Binder mutations against a bacterial DUF3797 domain-containing protein

Target sequence: MNAMDFLRISPLINDCPNCSNQFVGNGEGTLEVDENIVKRTCKCGFNFEYDVNNGVSKKKIKQVIDEALNNL

Starting minibinder sequence: SLSFQEIKEGLMKILDKIAKAVEGRESKKAIKDIVQELIDFVKKNVPDSLMRAYLVSFGKIIASVVEKGDYEEALMRIEDHKEIAQKIQ

Structure prediction before any mutation:
């Protein structure tokens, strides 16, 4: 993933949007990053996946966050 | 513990050291040793859990790319991540 795209996404998912957990690893959740996809999971059940091919904007990222929150 | 500015400077310094070693075609072992220095620096000094996980993963990707001999890809990925090092707050 392009470093600037990650910098635009990460502030919105750094703290889990559902439970405010700021950690990944050690059973707290996961972070997976490939060429176009970032995935952030949390032990609370929050599961976020963003495809940068959709465009990297705060509005679009927040829409995906809202969808992930609705799926809990 | 290091300030944010010291973390930025340390990241930039090690990233530049890796890039110079790749450009100079140092041995794969020598380059991977510098990449391990980056991973160790990140684990010790980067406080944010998400950014730390991202940068450790980046270091592992660089080591894999270098082992395959994909040196131009390694240089492009390093250049991209110098921007991260400058944007850490």
């Amino acid at each position: 993933m392009n470093a600037m795209d990650f910098l635009r996404i990460s502030p919105l998912i750094n703290d889990c949007p559902n439970c405010s957990n700021q950690f990944v690893g050690n059973g707290e959740g996961t972070l997976e990053v490939d060429e176009n996809i970032v995935k952030r999971t949390c032990k609370c059940g929050f599961n976020f996946e963003y495809d940068v091919n959709n465009g990297v904007s705060k509005k679009k990222i927040k829409q995906v966050i809202d969808e992930a929150l609705n799926n809990l | 513990s290091l300030s944010f500015q010291e973390i930025k400077e340390g990241l930039m310094k090690i990233l530049d050291k890796i890039a110079k070693a790749v450009e100079g075609r140092e041995s794969k072992k020598a380059i991977k040793d510098i990449v391990q220095e980056l991973i160790d620096f990140v684990k010790k000094n980067v406080p944010d859990s998400l950014m730390r996980a991202y940068l450790v993963s980046f270091g592992k990707i660089i080591a894999s790319v270098v082992e395959k001999g994909d040196y131009e890809e390694a240089l492009m990925r390093i250049e991209d991540h110098k921007e991260i090092a400058q944007k850490i707050q």

Every structure and binding outcome here is computed, and none is measured.

1. Problem: Would p.Tyr54Lys strengthen the binder's grip on the target? Solution: No, the predicted grip is far weaker. Tyr54, in the binder's third helix, rests against target Phe6 and Val33, whereas the lysine candidate cannot be placed reliably. A charge is probably costly beside these nonpolar side chains. The starting design remains the current lead.

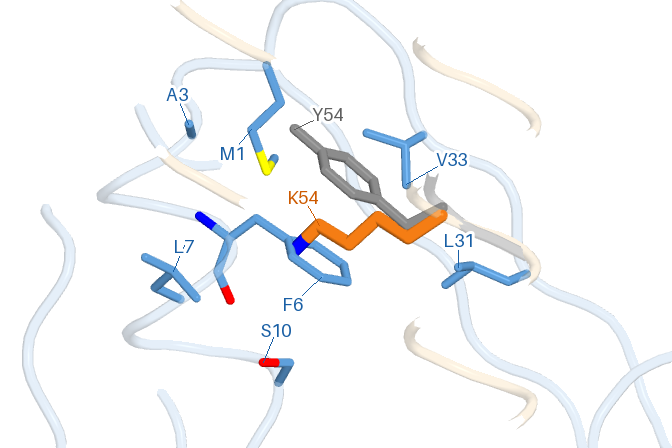
p.Tyr54Lys laid onto the earlier pose, with the old side chain gray, the new one orange, and target residues including Phe6 and Val33 blue. In every panel, a dashed line is a polar contact in that particular model; the description keeps to bonds found in a majority of the models.

2. Problem: What does p.Tyr54Trp do to the interaction with the target? Solution: It is predicted to loosen it greatly. Tyrosine's packing against target Phe6 and Val33 gives way to an uncertain binding position. Tryptophan is also aromatic, but its larger, rigid ring system may not fit.

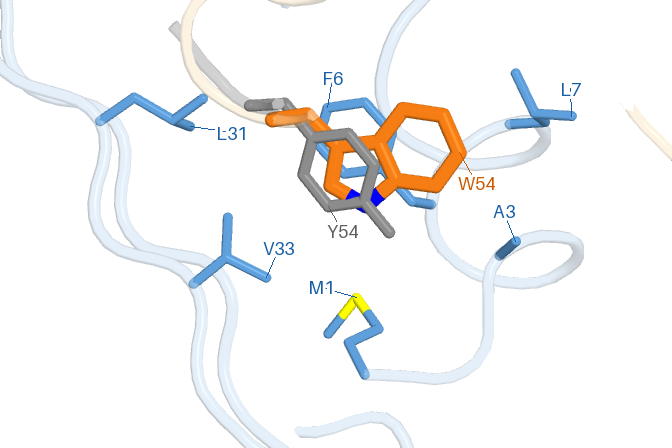
p.Tyr54Trp beside target Phe6, Leu31 and Val33.

3. Problem: If p.Tyr54Phe went into the binder, would the complex be more or less stable? Solution: Much less stable, by prediction. Phenylalanine retains the ring that meets target Phe6 and Val33, yet no dependable complex emerges. The contacts do not explain this, since the lost hydroxyl has no modelled hydrogen bond to the target.

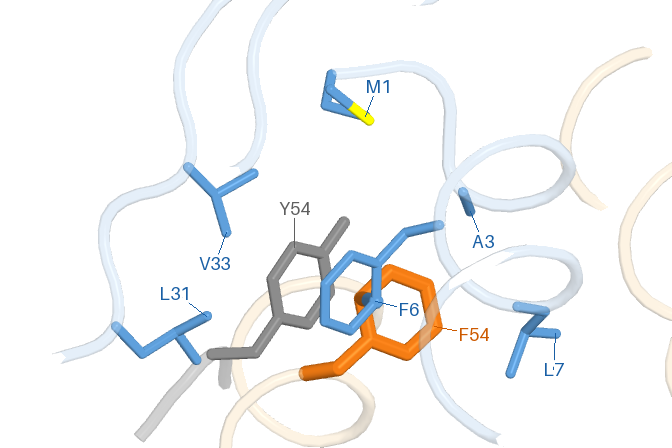
p.Tyr54Phe with target Phe6, Leu31 and Val33.

4. Problem: Does p.Ala53Leu make this binder stickier to the target? Solution: No, it is predicted to be far less sticky. Binder Ala53, in the third helix, touches target Leu31, and with leucine the docking becomes uncertain. A space that suits a methyl group may be too tight for a branched chain.

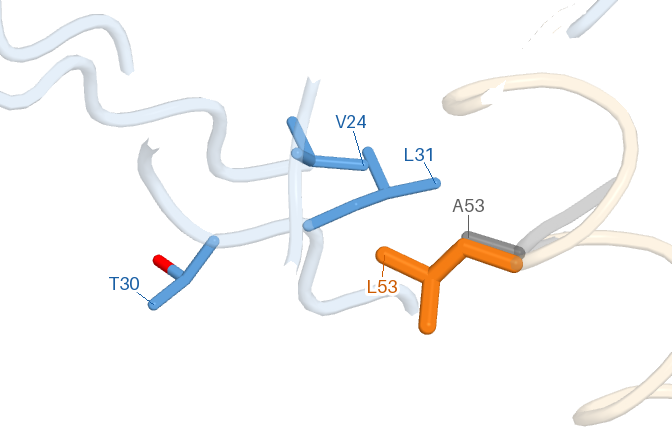
p.Ala53Leu overlaid on the earlier pose, with target Val24, Thr30 and Leu31.

5. Problem: Would p.Tyr54Met strengthen how the binder grips the target? Solution: Yes, predicted binding is far stronger. Where tyrosine meets target Phe6 and Val33, methionine meets Phe6 and Leu31, and the binder shifts. Binder Ser49, Ser57 and Phe58 gain packing against target Val24, Val33 and Phe6, respectively. Binder Asp48 loses its hydrogen bond to target Asn14, while binder Ser49 and Leu50 leave target Phe23 and Phe6, respectively. A flexible, nonpolar chain plausibly lets the helix settle better. This candidate becomes the current lead.

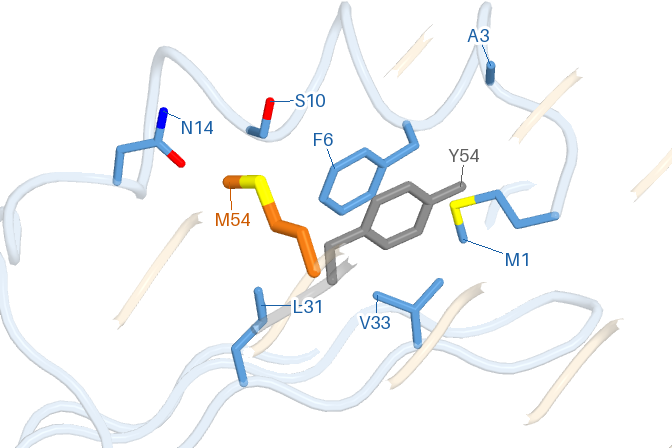
p.Tyr54Met among target Phe6, Leu31 and Val33.

6. Problem: What does p.Met54Asn do to the interaction? Solution: It loosens the modelled interaction sharply. Methionine lies against target Phe6 and Leu31, but asparagine yields no trustworthy arrangement. It is probably too short and polar for that hydrophobic patch.

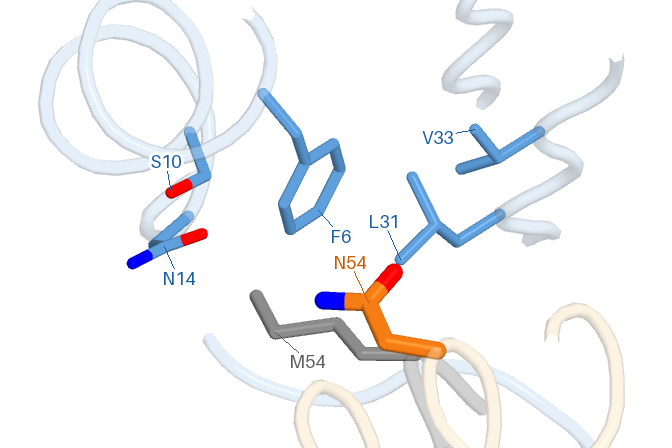
p.Met54Asn superimposed on the earlier pose, with target Phe6, Leu31 and Val33.

7. Problem: With p.Ile61Gln in the binder, would the complex be more or less stable? Solution: About equally stable, as computed. Binder Ile61, in the third helix, contacts target Val33 and Asp34. Glutamine keeps the Asp34 contact and hydrogen-bonds to the backbone of target Met1, perhaps offsetting the lost packing. The current lead keeps isoleucine.

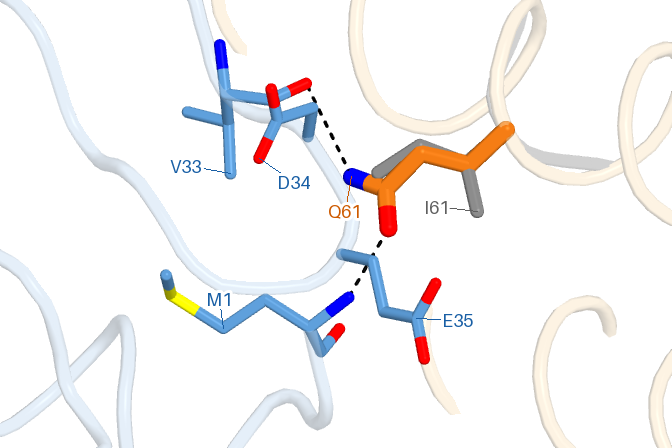
p.Ile61Gln near target Met1, Val33 and Asp34.

8. Problem: Does p.Ile61Arg make the binder stickier? Solution: No, it is expected to be much less sticky. Isoleucine sits against target Val33 and Asp34, while the arginine candidate finds no convincing placement. Despite the acidic target residues nearby, a long, charged chain may be harder to accommodate than isoleucine or glutamine.

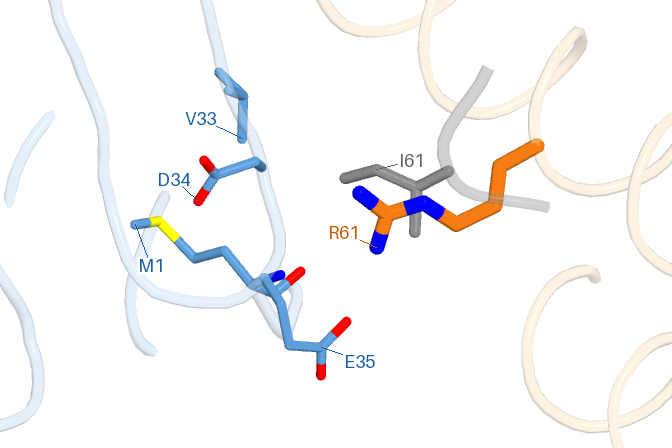
p.Ile61Arg beside target Val33, Asp34 and Glu35.

9. Problem: Would p.Ala53Tyr strengthen the binder's hold? Solution: No, it greatly weakens the predicted hold. Alanine fits against target Leu31, but tyrosine leaves the binding mode unresolved. Together with the leucine result, this suggests little room at binder position 53.

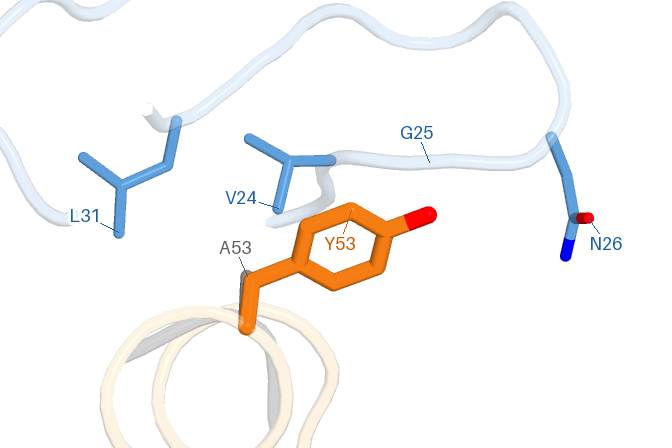
p.Ala53Tyr with target Val24, Gly25, Asn26 and Leu31.

10. Problem: What does p.Glu83Ile do to the interaction with the target? Solution: It tightens the predicted interaction. In the current lead, Glu83 of the fourth helix lies against target Ala3 and Leu7. Isoleucine touches only Ala3, so the benefit probably comes from replacing a charge with a hydrophobic group beside a nonpolar surface. This candidate, which also carries Met54, becomes the current lead.

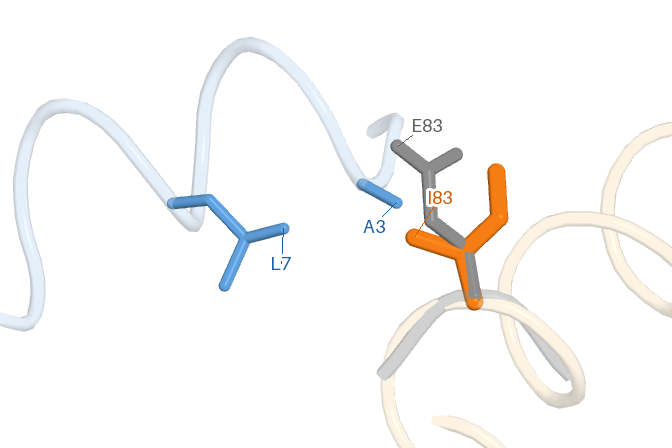
p.Glu83Ile next to target Ala3 and Leu7.

11. Problem: If p.Leu50His went into the binder, would the complex be more or less stable? Solution: Far less stable in the prediction. Binder Leu50, in the third helix, nestles against target Asn14, Val24 and Leu31. Histidine keeps Asn14 and Val24 and hydrogen-bonds to the target's Asn14 side chain and Asn14 and Gln22 backbones, but loses Leu31. Elsewhere, binder Phe58 gains target Asn2 and Ala3, binder Arg77 hydrogen-bonds to the target's Met1 backbone, and binder Ile84 loses target Phe6. The new bonds apparently cannot repay the lost hydrophobic packing.

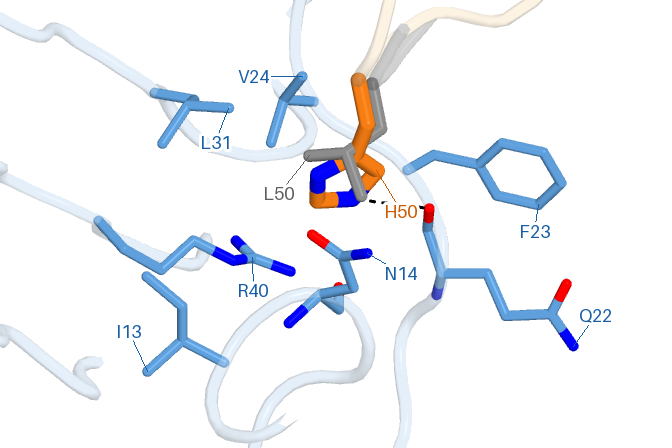
p.Leu50His among target Asn14, Gln22, Val24 and Leu31.

12. Problem: Does p.Asp48Asn make this binder stickier? Solution: No, it is predicted to be about equally sticky. Neither residue keeps a lasting target contact from this binder loop, which may be why removing the charge matters little. The current lead retains Asp48.

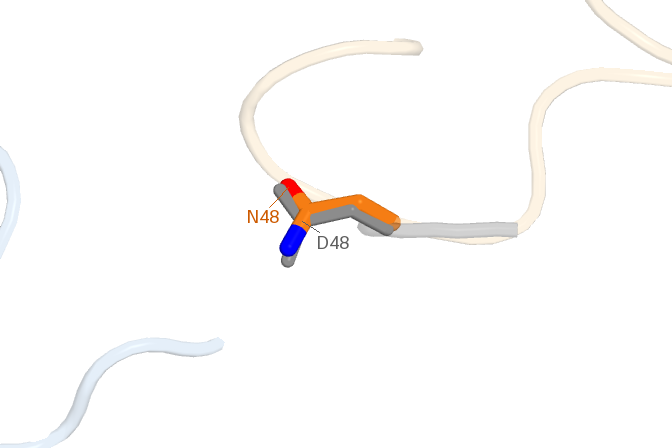
p.Asp48Asn, with no target residue near enough to be drawn.

13. Problem: Would p.Leu50Gln strengthen the grip on the target? Solution: No, it weakens the computed grip. Glutamine preserves leucine's contacts with target Asn14 and Val24, adds Gln22, and hydrogen-bonds to the Asn14 and Gln22 backbones. Like histidine, however, it gives up target Leu31, again suggesting that nonpolar packing matters more here.

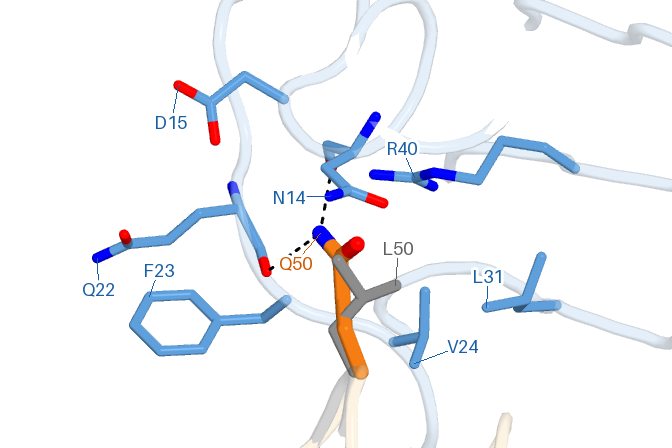
p.Leu50Gln with target Asn14, Gln22, Val24 and Leu31.

14. Problem: What does p.Ile83Asp do to the interaction? Solution: It is predicted to loosen it severely. Isoleucine covers target Ala3, whereas the aspartate candidate has no reliable bound position. As with glutamate, an acidic group seems poorly suited to this nonpolar spot.

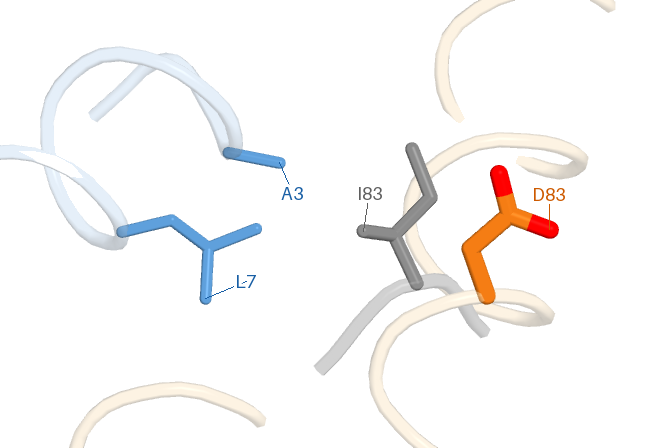
p.Ile83Asp beside target Ala3 and Leu7.

15. Problem: With p.Glu73Lys in the binder, would the complex be more or less stable? Solution: More stable, as modelled. Binder Glu73, in the fourth helix, holds a negative charge near target Glu35, and lysine turns that likely repulsion into a salt bridge. Binder Arg77 also gains a bridge to Glu35 and packing against target Met1 and Asn2, while binder Lys68 loses its bridge to Glu35. Better charge matching probably explains the gain. The mutation joins Met54 and Ile83 in the current lead.

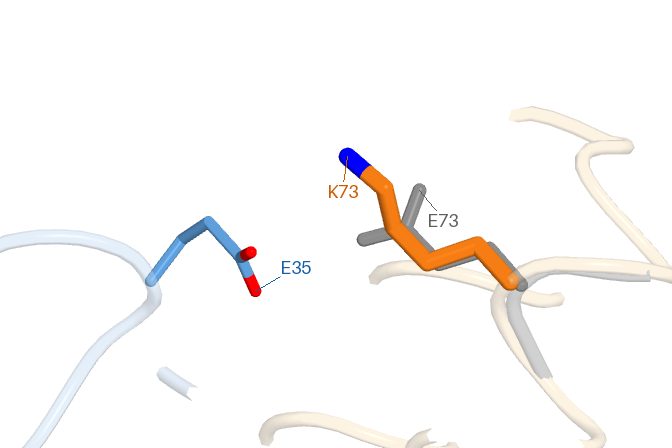
p.Glu73Lys with target Glu35.

16. Problem: Does p.Arg77Lys make the binder stickier to the target? Solution: No, it is predicted to be less sticky. From the binder's fourth helix, either residue forms a salt bridge with target Glu35, but only arginine also leans against target Met1 and Asn2. Its broad guanidinium group may supply packing that lysine cannot.

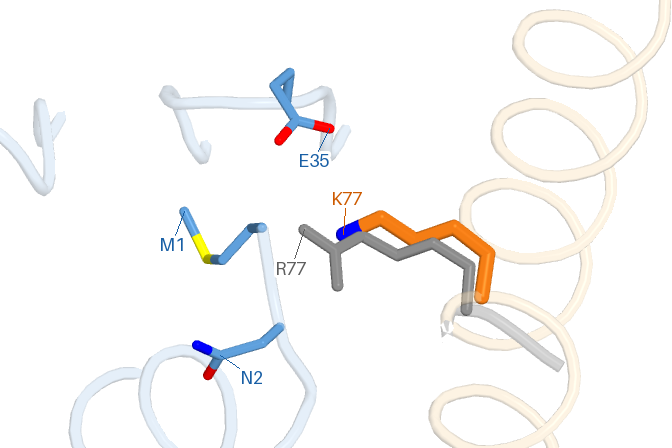
p.Arg77Lys near target Met1, Asn2 and Glu35.

17. Problem: Would p.Lys87Glu strengthen how the binder grips the target? Solution: No, predicted binding stays roughly where it is. Binder Lys87, in the fourth helix, rests on target Leu7, which glutamate only grazes. Neither that contact nor the charge appears decisive, and the current lead keeps lysine.

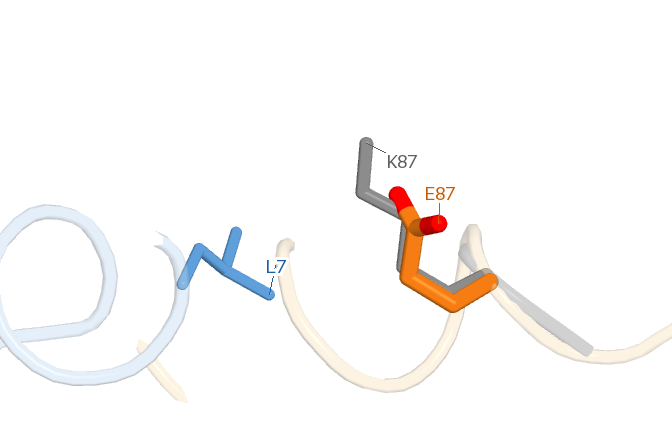
p.Lys87Glu beside target Leu7.

The best design overall is candidate 15, which combines p.Tyr54Met, p.Glu83Ile and p.Glu73Lys. It is predicted to bind far better than the starting design, with a confidently modelled interface.

Final sequence: SLSFQEIKEGLMKILDKIAKAVEGRESKKAIKDIVQELIDFVKKNVPDSLMRAMLVSFGKIIASVVEKGDYEKALMRIEDHKIIAQKIQ

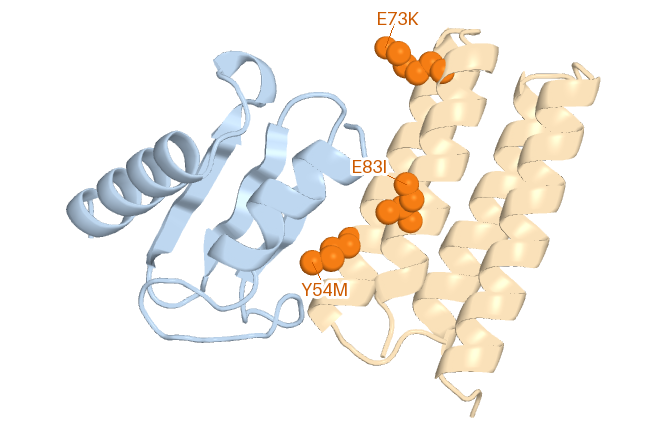
The whole final complex, with the target pale blue, the binder pale orange, and side chains that differ from the start as orange spheres.

Against this target, the predictions favor a binder whose third helix fits closely over target Phe6, Val24, Leu31 and Val33. That means hydrophobic leucine at binder position 50, small alanine at 53 and flexible, nonpolar methionine at 54, supported by Phe58 and Ile61, with glutamine tolerated at 61. Binder Ser49 and Ser57 hydrogen-bond to the backbones of target Val24 and Val33, although no candidate tests them.

On the binder's fourth helix, the predictions favor nonpolar Ile83 against target Ala3, and positive charge facing target Glu35: lysine at 73 and arginine at 77. Binder Asp80 and Ile84, also untested, add contacts around target Ala3. Binder positions 48 and 87 tolerate the changes tried.

The same predictions argue against histidine or glutamine at binder position 50, even with added hydrogen bonds, against bulk at 53, and against aromatic, charged or short polar side chains at 54. They also disfavor arginine at 61, lysine at 77 and acidic residues at 73 or 83.